The target was a GNAT family acetyltransferase from Bacteroidota, or possibly one domain of it, with the sequence: MPIRYEIYFDLPPESLLRAIISLHQRVFVGQTPGELFQEFEEAKDRQMLTLVALDDQAVVGYKMGYQRKPGHFYSWLGCVSPDYRRQGIAGELMRQQHDWCKANGYRAIRTHTRNQWRDMLILNIRHGFDIIGTVTSASSPTTIVLEKTL

The starting design was a 65-residue minibinder: MRRLVEVRVHVKNPEQFRMYLRLLEQTLRRPGDDRYRRYARQARREARRARGGPAVYVRRYYRDD

Co-folded model of the target and the binder:
């Protein structure tokens, strides 16, 4: 079966959200399922866009973002299953997010990443993001701030 | 090599239907890219059948590798 993509203009149904959380935890460390669920629930009222990639019934990728302020979108979280890398899924999720942003009047998309996620950093740059700065803290790795004009 | 991409858009209310219509209009306005034209016409036909209530709209297009 080909990879199917689904778009929600809010949070997806809870069962799908829990599958997203399970995928997230395979890729990123440091947060419990309960902490992630709470973050998603806290973001639900920010004009959220949720994109999901499915292989049959299995969630193999996702991308979530929301409005930070009028005309400016924040690409918040996303990942692709390690078992499905190099199949163009991350790029397709990004293209769909950016297409929706253009259609809905956004002039800019901002995202944050770190050097440890090099493939995502490279993909962002290839899709037209510019590095516009960094945020440095004594207690955490440097955050790279990227922005794409639409 | 071209891949068929299927996208399903979940709409729950009239505001989300307007979001979908804006996305559909953007897709139809991609000059010089015939890959989307056939599937965009299908998606637009499906959207015209909608009454703005809950629905799932399917878009299909081809992607080059």
């Amino acid at each position: 079966m080909p990879i199917r993509y689904e778009i929600y203009f809010d949070l997806p149904p809870e069962s799908l959200l829990r599958a997203i959380i399970s995928l997230h935890q395979r890729v990123f460390v440091g947060q419990t399922p309960g902490e992630l669920f709470q973050e998603f629930e806290e973001a639900k009222d920010r004009q959220m866009l949720t994109l999901v990639a499915l292989d049959d019934q299995a969630v193999v990728g996702y991308k979530m973002g929301y409005q930070r302020k009028p005309g400016h979108f924040y690409s918040w979280l996303g990942c692709v299953s390690p078992d499905y890398r190099r199949q163009g899924i991350a790029g397709e999720l990004m293209r769909q997010q950016h297409d929706w942003c253009k259609a809905n009047g956004y002039r800019a998309i901002r995202t944050h990443t770190r050097n440890q996620w090099r493939d995502m950093l490279i993909l962002n740059i290839r899709h037209g993001f510019d590095i516009i700065g960094t945020v440095t803290s004594a207690s955490s790795p440097t955050t790279i701030v990227l922005e794409k004009t639409l | 090599m071209r891949r068929l991409v299927e996208v399903r858009v979940h709409v729950k209310n009239p505001e989300q239907f307007r979001m979908y219509l804006r996305l559909l209009e953007q897709t139809l306005r991609r000059p010089g890219d015939d890959r989307y034209r056939r599937y965009a016409r299908q998606a637009r036909r499906e959207a015209r059948r909608a009454r703005g209530g809950p629905a799932v709209y399917v878009r299909r297009y081809y992607r080059d590798d």

The site comprised a target strand from R4 to Y8, the following loop with F9 and D10, and a helical face from E92 to N104. The binder's first strand paired with the target strand through backbone hydrogen bonds to target Y5 and I7. Its helix lay across target F9 and the end of the helical face, and its second strand reached target E92, R95 and Q96. All structures and binding outcomes described here were computed rather than measured.

## Step 1: position 22

The first substitution was R to D at position 22, and it lowered predicted affinity relative to the starting design. Binder R22 had hydrogen-bonded to target N104, whereas aspartate only grazed target A103. The short acidic side chain probably could not reach the old partner, and a new contact between binder M19 and target W100 did not make up the loss.

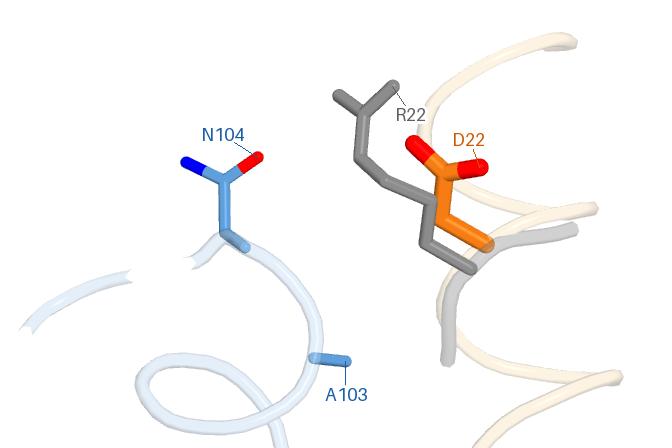
R to D at position 22, with the old side chain in gray, the new one in orange, and target A103 and N104 in blue. Throughout, dashed lines are the polar contacts of just the one model drawn; the text follows the consensus of the predictions, so the two can differ.

## Step 2: position 19

The variant with M to Y at position 19 was predicted to perform far worse than the starting design. Methionine had rested against target F9, but with tyrosine the binder could not be placed reliably. A rigid ring may have fitted poorly where a flexible chain had sat, although there were no dependable contacts to confirm this.

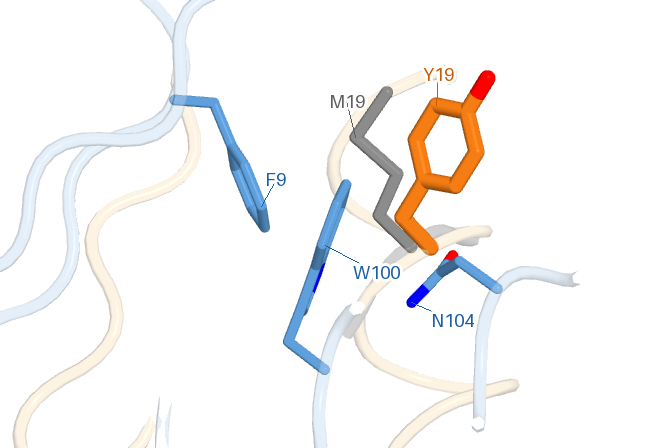
M to Y at position 19, with target F9, W100 and N104.

## Step 3: position 20

Changing Y to F at position 20 improved predicted affinity. Both rings packed against target F9, so the contacts did not explain the gain. Removing the hydroxyl may have lowered the cost of shielding the ring from water beside a nonpolar partner. This variant became the best design so far.

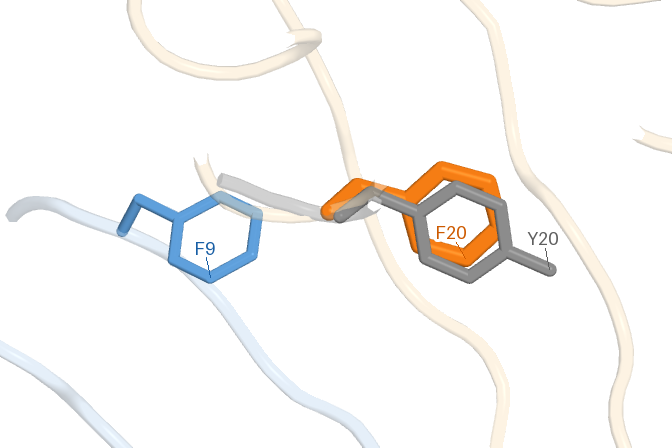
Y to F at position 20, with target F9.

## Step 4: position 59

The substitution of R to F at position 59 enhanced predicted affinity and was carried forward. Neither side chain, on the binder's second strand, touched the target consistently. Elsewhere, binder Q26 gained packing against target D99, while binder H10 lost packing against target E6. Any benefit was probably indirect, perhaps through firmer packing within the binder.

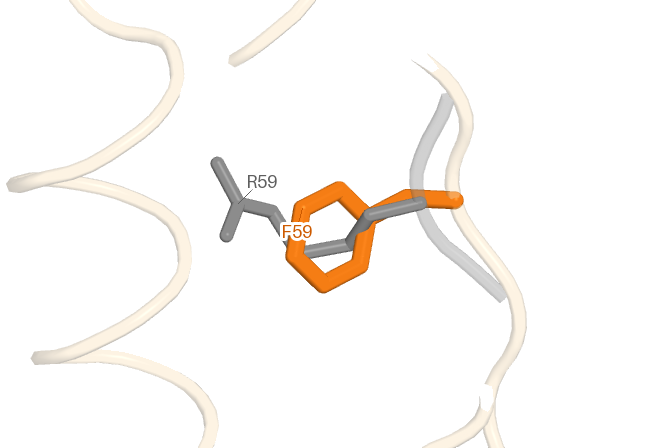
R to F at position 59, with no target residue close enough to be drawn.

## Step 5: position 20

Reverting F to Y at position 20 had no clear effect on modelled binding. Tyrosine only brushed target F9, but binder H10 regained packing against target E6 and binder R30 formed a salt bridge with target D99. These shifts may have cancelled out, suggesting that the advantage of phenylalanine depended on the surrounding sequence. Binder F20 was retained.

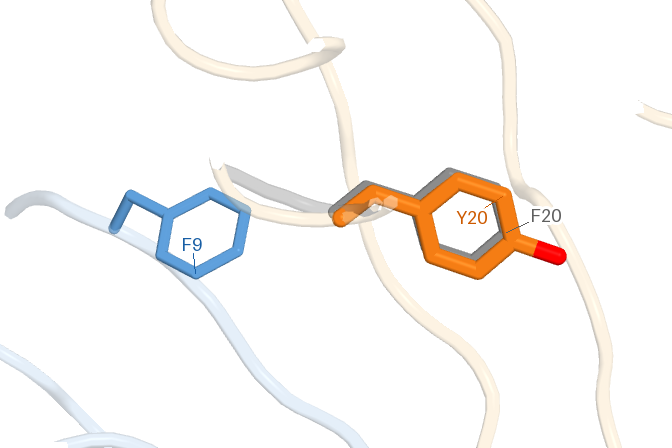
F to Y at position 20, with target F9.

## Step 6: position 9

Next came V to M at position 9, which sharply lowered predicted affinity relative to the best design so far. Valine, on the pairing strand, had touched target I7 and F9, whereas methionine kept only I7. Despite some new contacts elsewhere, binder F20 also lost target F9, and binder V5 lost target Y5. The longer chain apparently disturbed a cluster suited to compact, strand-favoring valine.

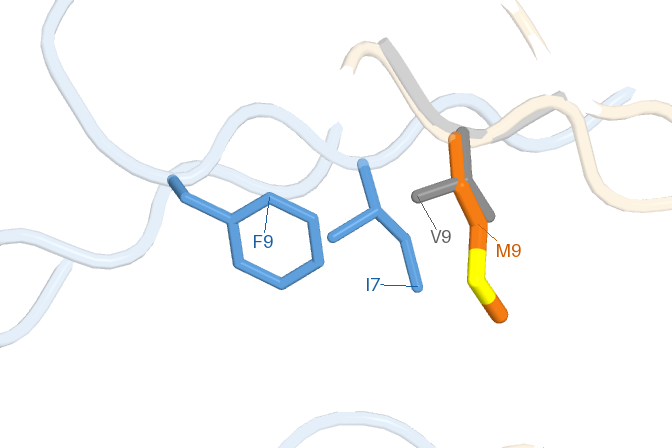
V to M at position 9, with target I7 and F9.

## Step 7: position 7

The variant with V to Y at position 7 was predicted to perform on par with the best design so far. Tyrosine kept valine's contact with target I7, reached target Y5, E92 and Q96, and hydrogen-bonded to that glutamate. Binder L23 and T27 also engaged target Q96. The cost of burying polar groups may have offset the added contacts, and valine stayed.

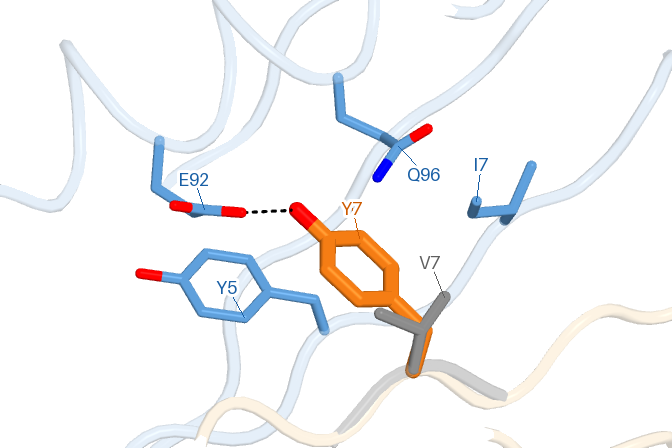
V to Y at position 7, with target Y5, I7, E92 and Q96.

## Step 8: position 26

Changing Q to R at position 26 left predicted affinity about the same. Glutamine, on the binder helix, had lain against target D99, K102 and A103. Arginine kept the latter two contacts while placing its positive charge near that of target K102. The position appeared tolerant, but the substitution was not adopted.

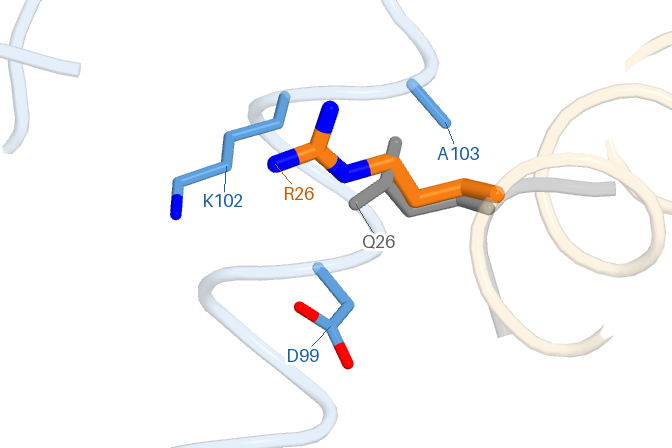
Q to R at position 26, with target D99, K102 and A103.

## Step 9: position 12

The substitution of K to R at position 12 reduced predicted affinity. Lysine, in a binder loop, had formed a salt bridge with target D10. Arginine preserved the bridge and added packing against the same residue, so the contacts did not account for the decline.

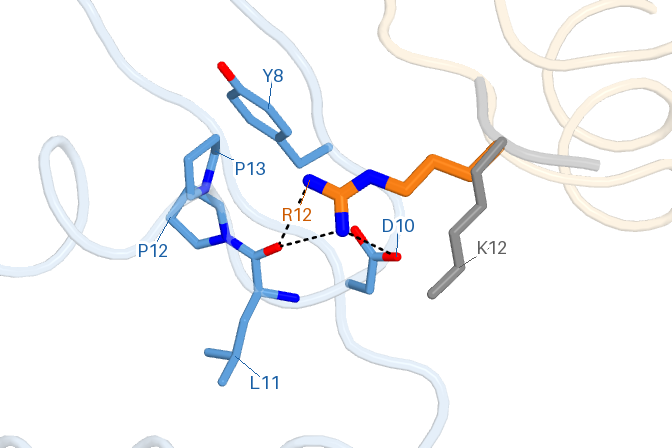
K to R at position 12, with target Y8, D10, L11, P12 and P13.

## Step 10: position 23

L to M at position 23 weakened modelled binding. Leucine had packed from the binder helix against target D99 and W100, while methionine retained only W100. Binder Q26 also lost contact with target K102. The branched leucine probably seated the two helices together better than the more flexible methionine.

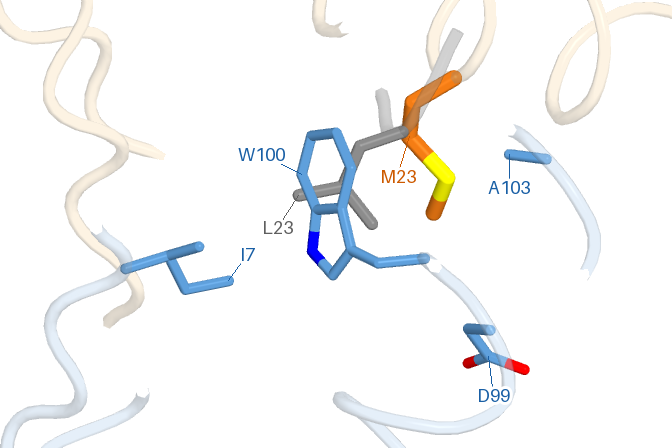
L to M at position 23, with target I7, D99, W100 and A103.

## Step 11: position 19

With M to R at position 19, predicted affinity fell far below that of the best design so far. Arginine still touched target F9, but the surrounding contacts rearranged. Binder V9 and F20 gained target W100, while binder V5, R22 and L23 lost packing against target E92, A103 and D99, respectively. Together with the tyrosine result, this suggested a poor tolerance for larger, more polar side chains here.

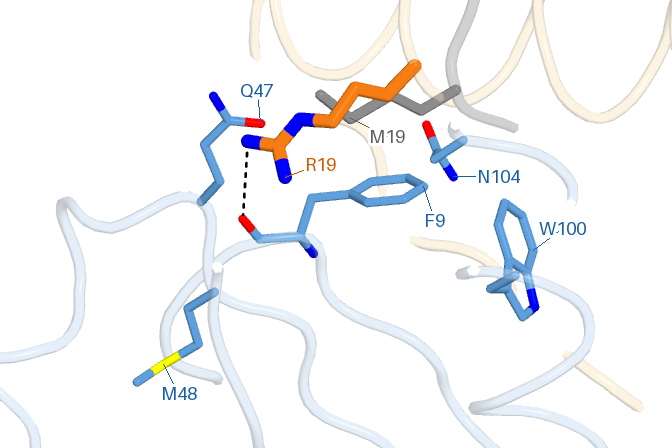
M to R at position 19, with target F9, Q47, M48, W100 and N104.

## Step 12: position 22

The variant with R to Y at position 22 was predicted to perform far worse than the best design so far. Tyrosine lay against target A103 and N104 but lacked arginine's hydrogen bond to the latter. Binder Q26 also lost target D99 and K102, and binder V5 lost target E92. Both aspartate and tyrosine had thus forfeited the same bond, pointing to a need for a long, flexible donor.

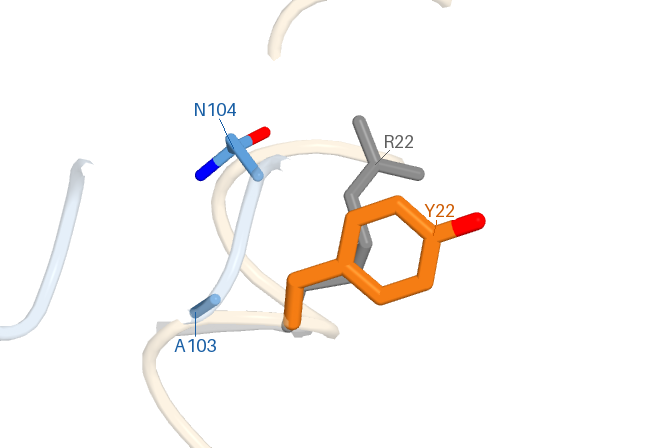
R to Y at position 22, with target A103 and N104.

## Step 13: position 16

Changing Q to N at position 16 greatly weakened predicted affinity. Both amides packed from the binder helix against target F9, but only glutamine hydrogen-bonded to target D10. Asparagine, one methylene shorter, probably could not span the gap, and added packing elsewhere did not compensate.

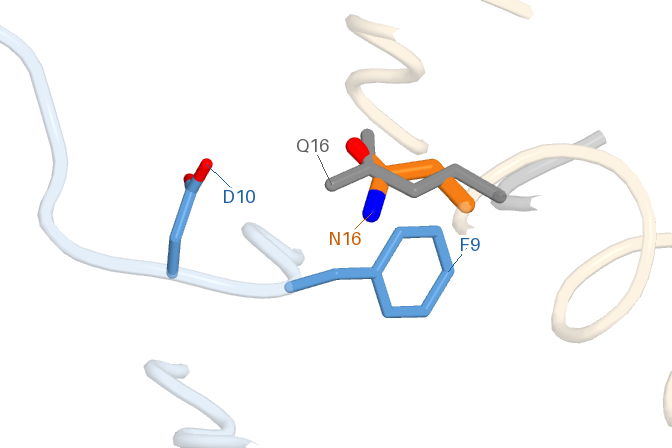
Q to N at position 16, with target F9 and D10.

## Step 14: position 6

The substitution of E to K at position 6 enhanced predicted affinity and was carried forward. The backbone hydrogen bond to target Y5 persisted, and lysine added packing against target R4. Binder R22 also gained a hydrogen bond to the backbone of target A103. Because lysine and arginine are both positive, these added contacts were a likelier explanation than local charge attraction.

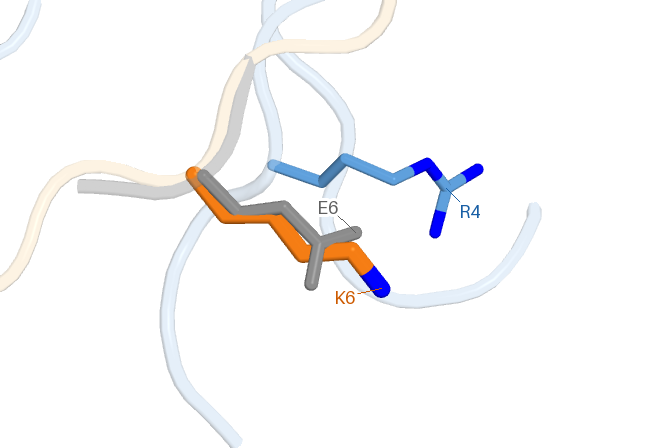
E to K at position 6, with target R4.

## Step 15: position 6

K to M at position 6 had no appreciable effect on modelled binding. Methionine kept the backbone bond to target Y5 and leaned on target P2 instead of R4. A positive charge therefore seemed unnecessary, and the earlier gain may have reflected replacing glutamate with a long, nonacidic chain. Lysine was retained.

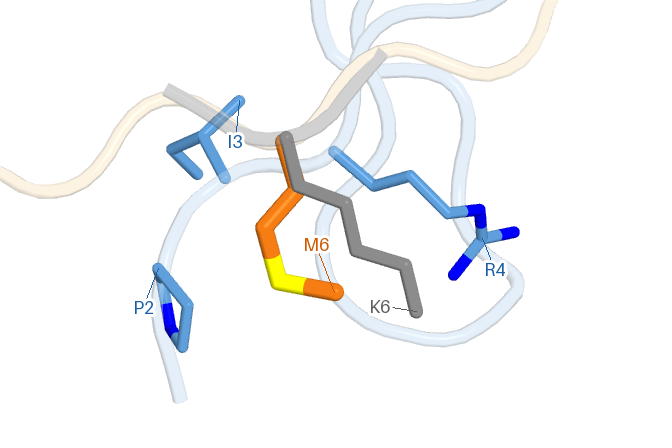
K to M at position 6, with target P2, I3 and R4.

## Step 16: position 12

K to R at position 12 was tried again, now alongside binder K6, and predicted affinity was neither raised nor lowered. Both side chains packed against target D10 and formed a salt bridge with it. Arginine had offered no advantage in either background, and lysine stayed.

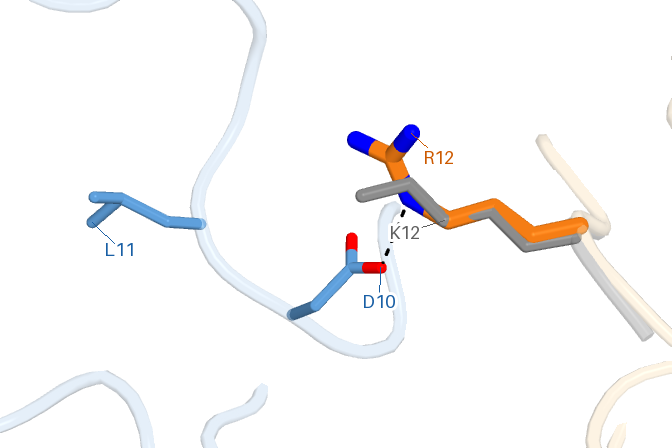
K to R at position 12, with target D10 and L11.

## The best design and the target's preferences

The best design overall combined E to K at position 6, Y to F at position 20 and R to F at position 59. It had a confidently modelled interface and was predicted to bind far better than the starting design.

Its sequence was: MRRLVKVRVHVKNPEQFRMFLRLLEQTLRRPGDDRYRRYARQARREARRARGGPAVYVFRYYRDD

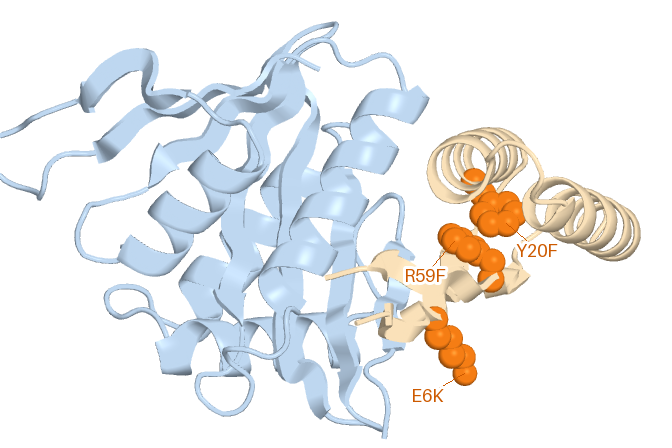
The whole final complex, with the target in pale blue, the binder in pale orange and the side chains that differ from the start as orange spheres.

The predictions favored a binder strand paired with target Y5 and I7, with binder R8 and H10 making polar contacts to target E6 and Y8. Around target F9, they favored closely fitted nonpolar side chains on the binder: compact valine at position 9, methionine at 19 and, less consistently, phenylalanine over tyrosine at 20. Binder L23 suited the surface at target W100.

Polar contacts appeared to depend on reach, with binder Q16 and K12 meeting target D10 and binder R22 meeting target N104. Binder position 6 favored a long, nonacidic side chain, position 59 favored phenylalanine over arginine without steady target contact, and positions 7 and 26 tolerated the larger residues tried without benefit. The predictions argued most strongly against lengthening binder residue 9, placing a bulky polar group at 19, shortening 16 or giving up the hydrogen bond at 22.